# Side-chain replacements in a minibinder against a bacterial HD/PDEase domain-containing protein

The target was a bacterial HD/PDEase domain-containing protein.

Target sequence: MNIQDKAQQFAISKHGNQKYGVHPYSYHLNYVVNILTEYGYGEDGAIISAGWLHDTIEDTNTTHAMLVLEFNKEIADIVWAVSSEPGENRQAKFRNTSPKIISNKKALIVKLADRIANTEASLENNPKLYQMYVKEFTLFHELLYQDNLQKWERLIKLGQG

Starting binder sequence: MDEDLIGKFILAFEIDGEIYEVEFDDLFSASDGLKKVKEKLDFKLVWVKKDGETIFKYENDKKEKEVKDNPYYKELLGEVFQ

Here is the predicted structure of the unmutated complex.
């Protein structure tokens, strides 16, 4: 069993009965992995594994050390980098988290795919949540912008609202 | 249930000067974790604690093993390294 298949099984087990709207949480994880694959990262075992695992530290009892033990340091570091740091509100949490993300190229790739997935799902199912992501886009772009972000036209169009 | 087998076990390992700790609820799970450290990781030092007490320690460079005198710890932790 390859490492990304192990990551999928691990993530599904850790999220358990957690939901993403009306869907099992695996619906969201699969959406993120499909976006990563669409953007050409399907053969990168670390990126795809982190796509499956990206919410395990934040949402479950999974720790960075557990991911090092179960997978490797590269995958664990990506997942850690995209996991929210503490803060008084959403903006503060994101400002505290973004230095980790920009310091890890693969983490940035995973985070961009995750934001696309969440924004698109909210557009269909939760207009208030969608408007929150639109309002956040200026800060998101300011803190995570890299010269090659324009390849992510899908995300830029979503941010325009 | 037997206090030597059930409880809070901390598996800790050092790689490149960094220490990682993973918590387990029983000795069998801690033993499985220890086997993964041996098989998969380029560690310098690994140890297991139960309730704050070190019950197993192995220094990879020196091939030196210390295990608390307990038949379960010897079997499930000690025998992982020869």
């Amino acid at each position: 069993m390859n490492i990304q298949d192990k990551a999928q099984q691990f993530a599904i087990s850790k999220h358990g009965n957690q939901k993403y709207g009306v869907h099992p949480y695996s619906y969201h994880l699969n959406y993120v992995v499909n976006i990563l694959t669409e953007y050409g990262y399907g053969e990168d075992g670390a990126i795809i594994s982190a796509g499956w695992l990206h919410d395990t530290i934040e949402d479950t009892n999974t720790t960075h050390a557990m991911l090092v033990l179960e997978f490797n340091k590269e995958i664990a570091d990506i997942v850690w980098a995209v996991s929210s740091e503490p803060g008084e509100n959403r903006q503060a949490k994101f400002r505290n988290t973004s230095p980790k993300i920009i310091s890890n190229k693969k983490a940035l790739i995973v985070k961009l795919a995750d934001r696309i997935a969440n924004t698109e799902a909210s557009l269909e199912n939760n207009p208030k949540l969608y408007q929150m992501y639109v309002k956040e886009f200026t800060l998101f772009h300011e803190l995570l912008y890299q010269d090659n972000l324009q390849k992510w036209e899908r995300l830029i169009k979503l941010g325009q609202g | 249930m037997d206090e030597d087998l059930i409880g809070k076990f901390i598996l800790a390992f050092e790689i490149d000067g960094e220490i990682y700790e993973v918590e387990f609820d029983d000795l069998f799970s801690a033993s499985d974790g220890l086997k993964k450290v041996k098989e998969k990781l380029d560690f310098k030092l690994v140890w297991v604690k139960k309730d704050g007490e070190t019950i197993f320690k192995y220094e990879n460079d020196k091939k030196e093993k210390e295990v608390k005198d307990n038949p379960y710890y010897k079997e499930l932790l000690g025998e992982v390294f020869q």

All structures and binding effects described here were predicted by computer, and none was measured.

## E75->K

Predicted affinity for the E75->K variant went up sharply. Position 75 lay in the binder's second helix, where neither glutamate nor lysine kept in contact with the target, so the contacts did not explain the gain. Reversing the charge may have altered the binder's own stability or its long-range electrostatics. This variant became the parent sequence.

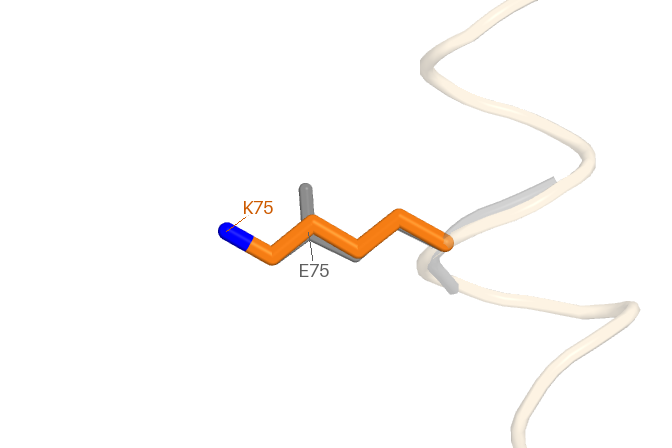
The E75->K replacement, with the old side chain in gray and the new one in orange; target residues, blue in the close-ups, are too distant to appear here. Here and below, any dashes link polar atoms that lie close in one sampled model; the text follows the consensus of the predictions, so the two can differ.

## K49->E

The K49->E variant was set against the parent sequence, and its predicted binding was about the same. This charge reversal fell on the binder's third strand, with no lasting target contact before or after. Lowering the binder's net charge at this site apparently mattered little, and K49 was retained.

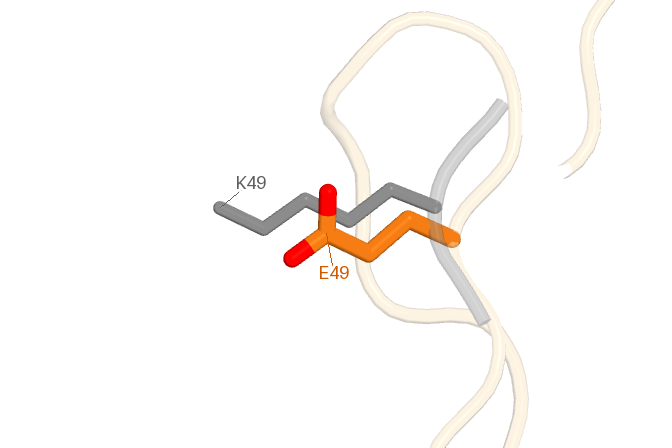
The K49->E replacement, with no target residue near enough to be drawn.

## G33->I

In the G33->I variant, the modelled association with the target was far weaker than in the parent sequence. G33, in the binder's first helix, had just grazed target L69. With isoleucine there, the binder could not be placed reliably on the target. Glycine has no side chain, so a bulky, branched residue may have taken up room needed by L69 or by neighbouring binder residues. The replacement was dropped.

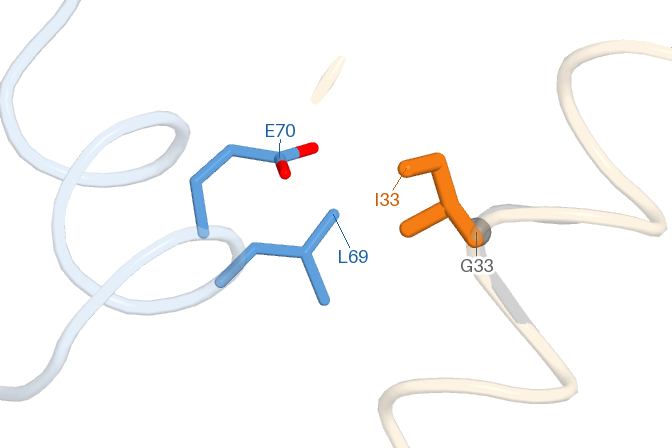
G33->I near target L69 and E70, with the variant laid onto the parent's pose.

## D2->S, V48->I and K49->E

Given D2->S, V48->I and K49->E, the variant was expected to roughly equal the parent sequence in binding the target. Binder position 2 lay in the N-terminal loop, and positions 48 and 49 in the third strand. None engaged the target steadily in either sequence, which fitted the neutral result. The set was not carried forward.

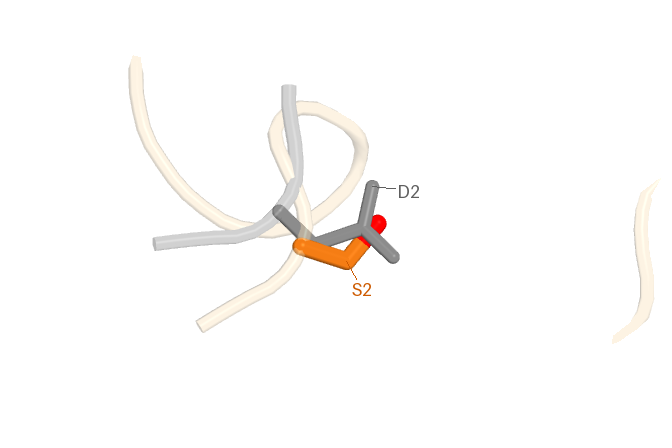
The D2->S replacement, with no target residue in range.

## E59->D

Incorporating E59->D was predicted to leave affinity essentially unaltered. The replacement kept the negative charge while shortening a side chain on the binder's fourth strand. Neither acid had a steady partner on the target, so there was presumably little to gain or lose. E59 stayed.

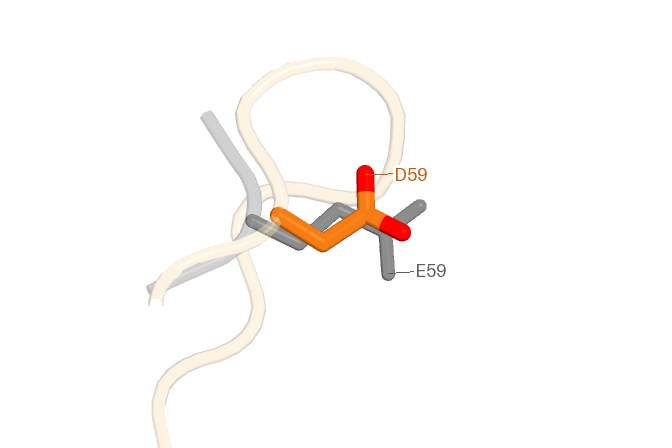
The E59->D replacement, with no target residue close enough to show.

## L11->I, F13->L and E18->Q

Predicted affinity for the variant carrying L11->I, F13->L and E18->Q went down steeply. On the parent's first strand, L11 had rested against target L69, and F13 against target V68 and L69. Binder E18, on the second strand, had only brushed target K73.

The variant had no trustworthy bound arrangement from which to read new contacts. Both first-strand residues remained hydrophobic, but isoleucine branches closer to the backbone than leucine, and leucine lacks phenylalanine's broad ring. A poorer fit around target V68 and L69 was a plausible cause, although the replacements were not tested separately. All were discarded.

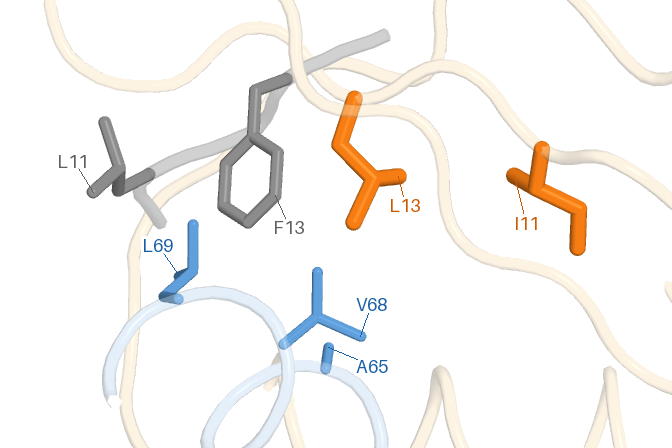
F13->L and L11->I beside target A65, V68 and L69.

## L11->I, Y20->F and K40->E

The variant with L11->I, Y20->F and K40->E was compared with the parent sequence, and its predicted binding was inferior. Binder I11 no longer held the contact that leucine had made with target L69. On the second strand, F20 kept the tyrosine's packing against target H64, A65 and V68 and also reached target K73, while binder E18 gained a salt bridge to that lysine.

In the binder's first helix, K40 had hydrogen-bonded to the backbone of target L69 and E70. Glutamate cannot donate such bonds to carbonyl oxygens, and E40 made no steady contact. The losses at positions 11 and 40 seemed to outweigh the gains around target K73, though no single replacement could be blamed. The parent sequence was kept.

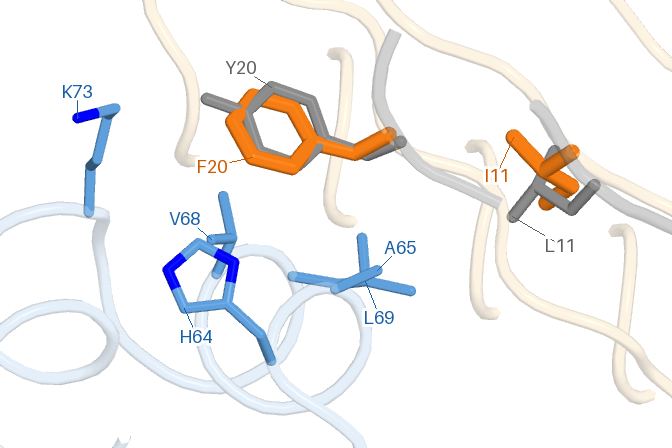
Y20->F and L11->I with target H64, A65, V68, L69 and K73.

## V22->K

In the V22->K variant, binding was computed to be much weaker than in the parent sequence. V22, on the binder's second strand, had nestled against target A65, M66 and L69, all nonpolar. The lysine variant yielded no dependable model of the complex. Its long, charged side chain probably fitted this patch poorly and would have been costly to remove from water. Valine was retained.

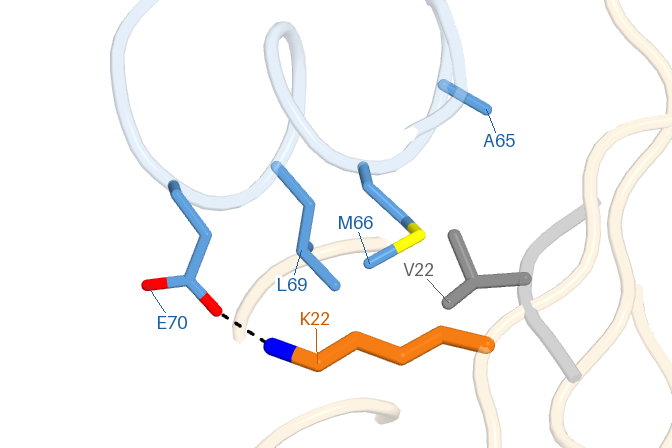
V22->K facing target A65, M66, L69 and E70.

## S31->A

Given S31->A, the variant was expected to bind about as well as the parent sequence. Although position 31 lay in the binder's first helix, which met the target, neither serine nor alanine took a steady part in the interface. Alanine generally favors helices, but that brought no evident benefit, and S31 remained.

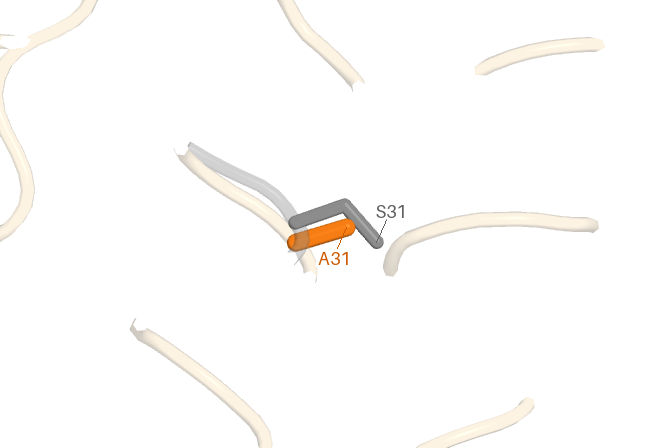
The S31->A replacement, with no target residue nearby to draw.

## E18->D

Incorporating E18->D made no appreciable difference to predicted affinity. The glutamate on the binder's second strand had made only glancing contact with target K73, and the shorter aspartate lost it. This suggested that the contact contributed little. The replacement was not adopted.

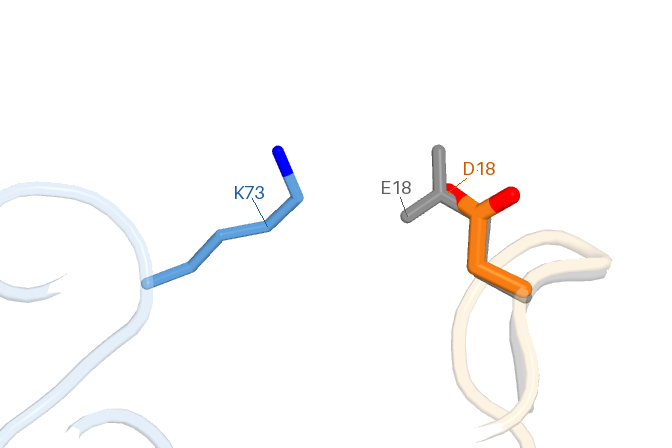
E18->D near target K73.

## D2->S, F43->Y and K49->E

Predicted affinity for the variant with D2->S, F43->Y and K49->E went down. None of these binder positions had steady target contacts before or after, but binder L41 stopped packing against target L69.

D2->S and K49->E had been tolerated together earlier, alongside V48->I, so suspicion fell on F43->Y. Its added hydroxyl may have disturbed the loop holding both positions 41 and 43, though it was never tested alone. The variant was set aside.

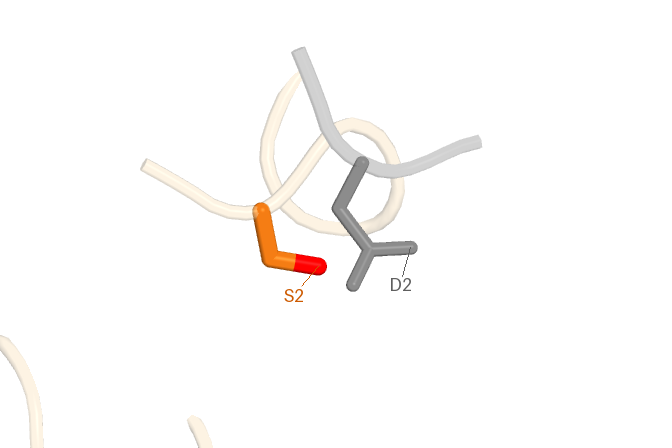
The D2->S replacement, too far from the target for any of its residues to appear.

## E21->P

When the E21->P variant was set against the parent sequence, its predicted binding was practically indistinguishable. E21, on the binder's second strand, had lightly touched target A65, and proline skimmed both T63 and A65 of the target. Proline often disrupts strands because it lacks a backbone NH, but it appeared to be tolerated here.

Binder L41 again lost its contact with target L69, this time without a clear penalty, so that loss alone was unlikely to explain the preceding result. E21 was kept.

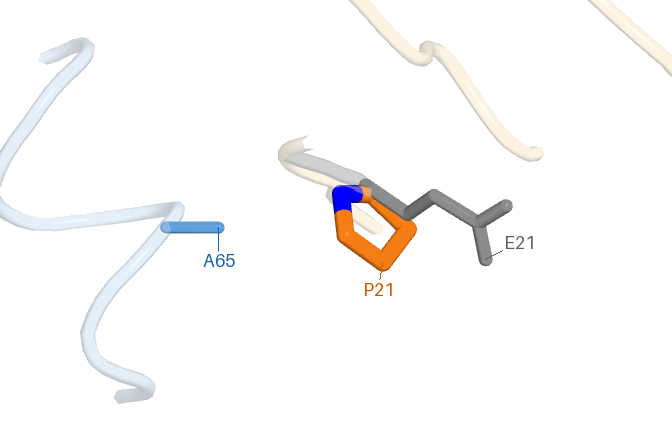
E21->P next to target A65.

## Y20->K, E21->M and K40->E

In the variant combining Y20->K, E21->M and K40->E, the predicted hold on the target was far weaker than in the parent sequence. No reliable binding mode emerged. The replacements removed the binder ring that had covered target H64, A65 and V68, changed its neighbour at the edge of the interface, and took away the amine that had bonded to the backbone of target L69 and E70.

An earlier variant with K40->E and an aromatic residue at position 20 had still docked. Losing the ring was therefore a reasonable suspect for the larger drop, but the variants differed elsewhere too. Nothing was carried forward.

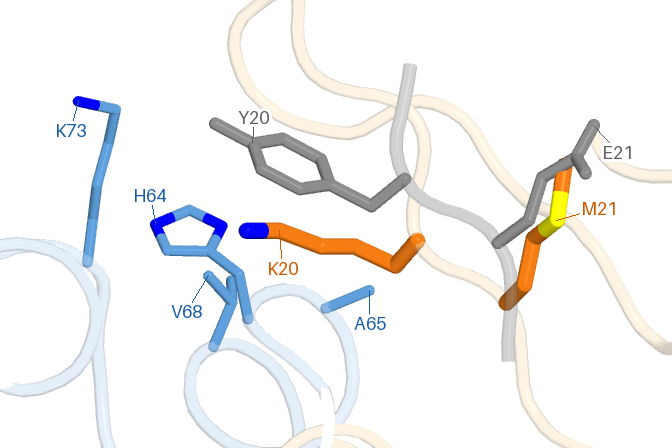
Y20->K and E21->M near target H64, A65, V68 and K73, with the variant superimposed on the parent's pose.

## L11->W, F13->L and Y20->F

Given L11->W, F13->L and Y20->F, the variant was expected to fall far short of the parent sequence in binding the target. The original binder residues had together covered target H64, A65, V68 and L69, whereas the variant's placement was too uncertain to assign contacts.

F20 had preserved its packing in an earlier variant, which pointed toward the first-strand replacements. Tryptophan may have crowded target L69, and leucine may have underfilled the space left by binder F13. Both variants containing F13->L fared very poorly, but each also changed position 11. This set was rejected.

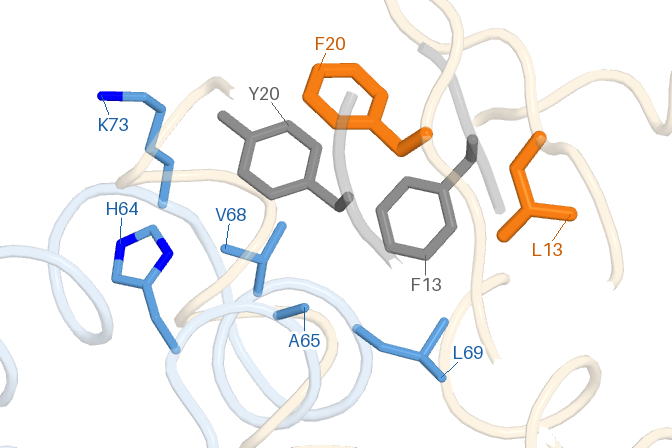
Y20->F and F13->L beside target H64, A65, V68, L69 and K73, with the variant overlaid on the parent's pose.

## E18->F, V22->A and K36->L

Incorporating E18->F, V22->A and K36->L was predicted to reduce affinity greatly. In the parent's first helix, K36 had lain against target L69 and E70 and formed a salt bridge with E70, which leucine could not make. Alanine offered less surface than binder V22 to target A65, M66 and L69, and phenylalanine put a nonpolar ring where binder E18 had grazed target K73.

The complex could not be modelled with confidence, so these remained inferences, with no way to apportion the loss. The parent sequence stood.

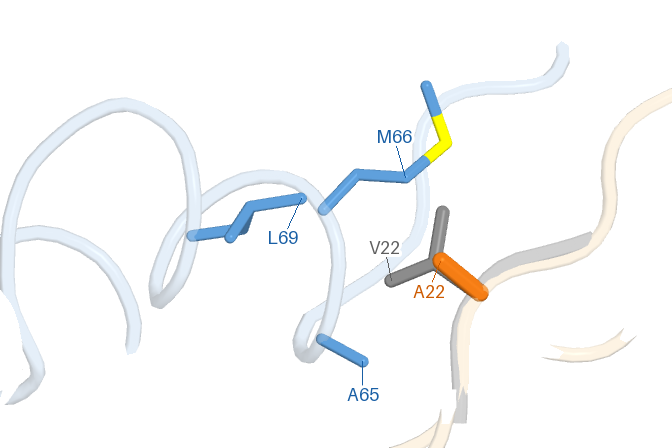
V22->A facing target A65, M66 and L69, with the variant placed on the parent's pose.

## K36->R

Predicted affinity for the K36->R variant went down. Binder R36 kept the salt bridge to target E70 and the packing against target L69, but no longer packed against E70. Nearby, binder K40 lost its hydrogen bonds to the backbone of both residues, and binder L41 lost touch with L69.

The larger guanidinium group may have shifted the end of the binder's helix away from the target. Preserving the charge was apparently not enough, and lysine was retained.

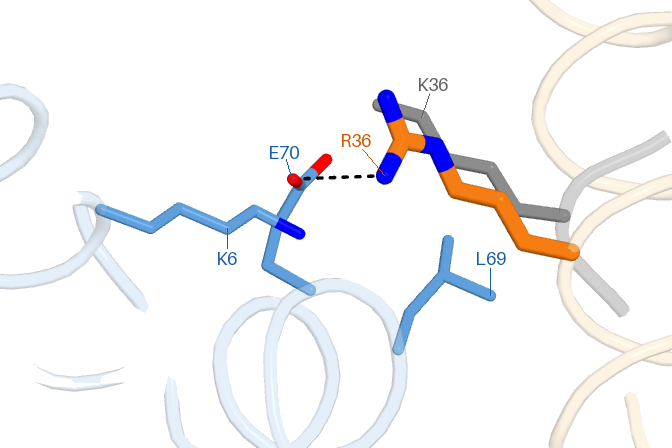
K36->R with target K6, L69 and E70.

## S29->K, E39->D and V48->I

The variant with S29->K, E39->D and V48->I was set against the parent sequence, and its predicted binding was superior. Positions 29 and 39 lay in the binder's first helix and position 48 in its third strand. None touched the target steadily before or after, so direct contacts did not account for the improvement.

V48->I had earlier been part of a neutral combination, which hinted at a role for the helix replacements, but neither was isolated. All three were carried forward.

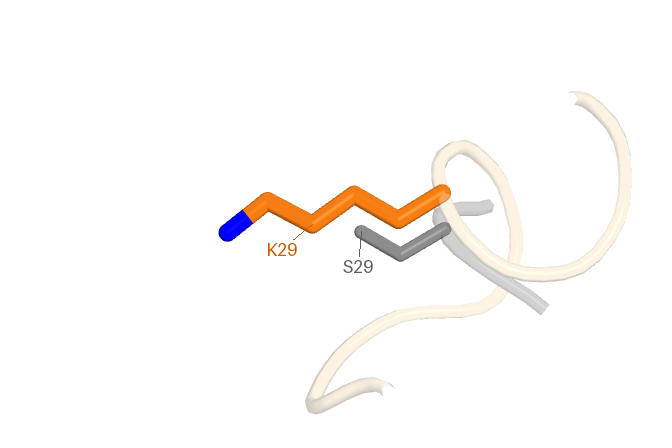
The S29->K replacement, with no target residue within drawing distance.

## The design with S29->K, E39->D, V48->I and E75->K

This last variant was the best overall. It was predicted to bind far better than the starting design, and its interface was modelled with confidence.

Final binder sequence: MDEDLIGKFILAFEIDGEIYEVEFDDLFKASDGLKKVKDKLDFKLVWIKKDGETIFKYENDKKEKEVKDNPYYKKLLGEVFQ

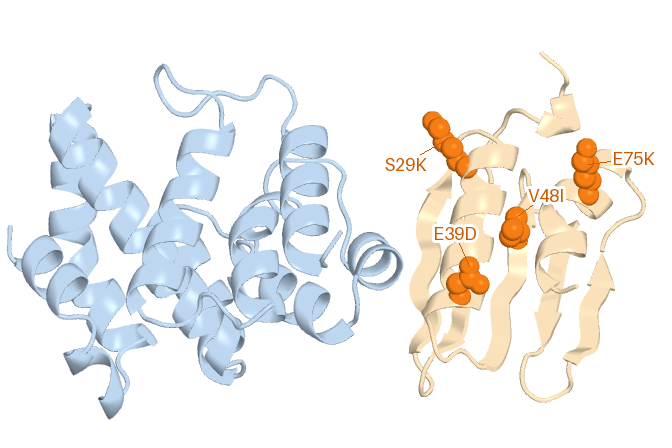
The final complex, with the target in pale blue, the binder in pale orange and the side chains changed by S29->K, E39->D, V48->I and E75->K as orange spheres.

## What the predictions favor against this target

The predictions favored a closely fitted hydrophobic surface over the target's helical patch of A65, M66, V68 and L69, with L69 at its centre. In the final binder, L11 met L69, F13 covered V68 and L69, Y20 covered A65 and V68, and V22 filled in against A65, M66 and L69. Binder L41 also touched L69 but seemed less important. The preferred side chains were leucine at 11, aromatic rings at 13 and 20, and a compact, branched nonpolar residue at 22, although the evidence for 11, 13 and 20 came only from combined replacements.

At the edge of the patch, the predictions favored lysines at binder positions 36 and 40. K36 paired with target E70 and could not be exchanged for arginine without a cost. K40 bonded to the backbone of target L69 and E70, despite lying near the like-charged target K6.

The clearest things to avoid were bulk at binder position 33, lysine at 22 and arginine at 36. Combinations that reshaped positions 11 and 13 or put an acid at 40 also fared poorly. Every predicted gain came from positions without steady target contacts, for reasons that remained unresolved, so the results favored preserving the contact residues and varying the positions outside the interface.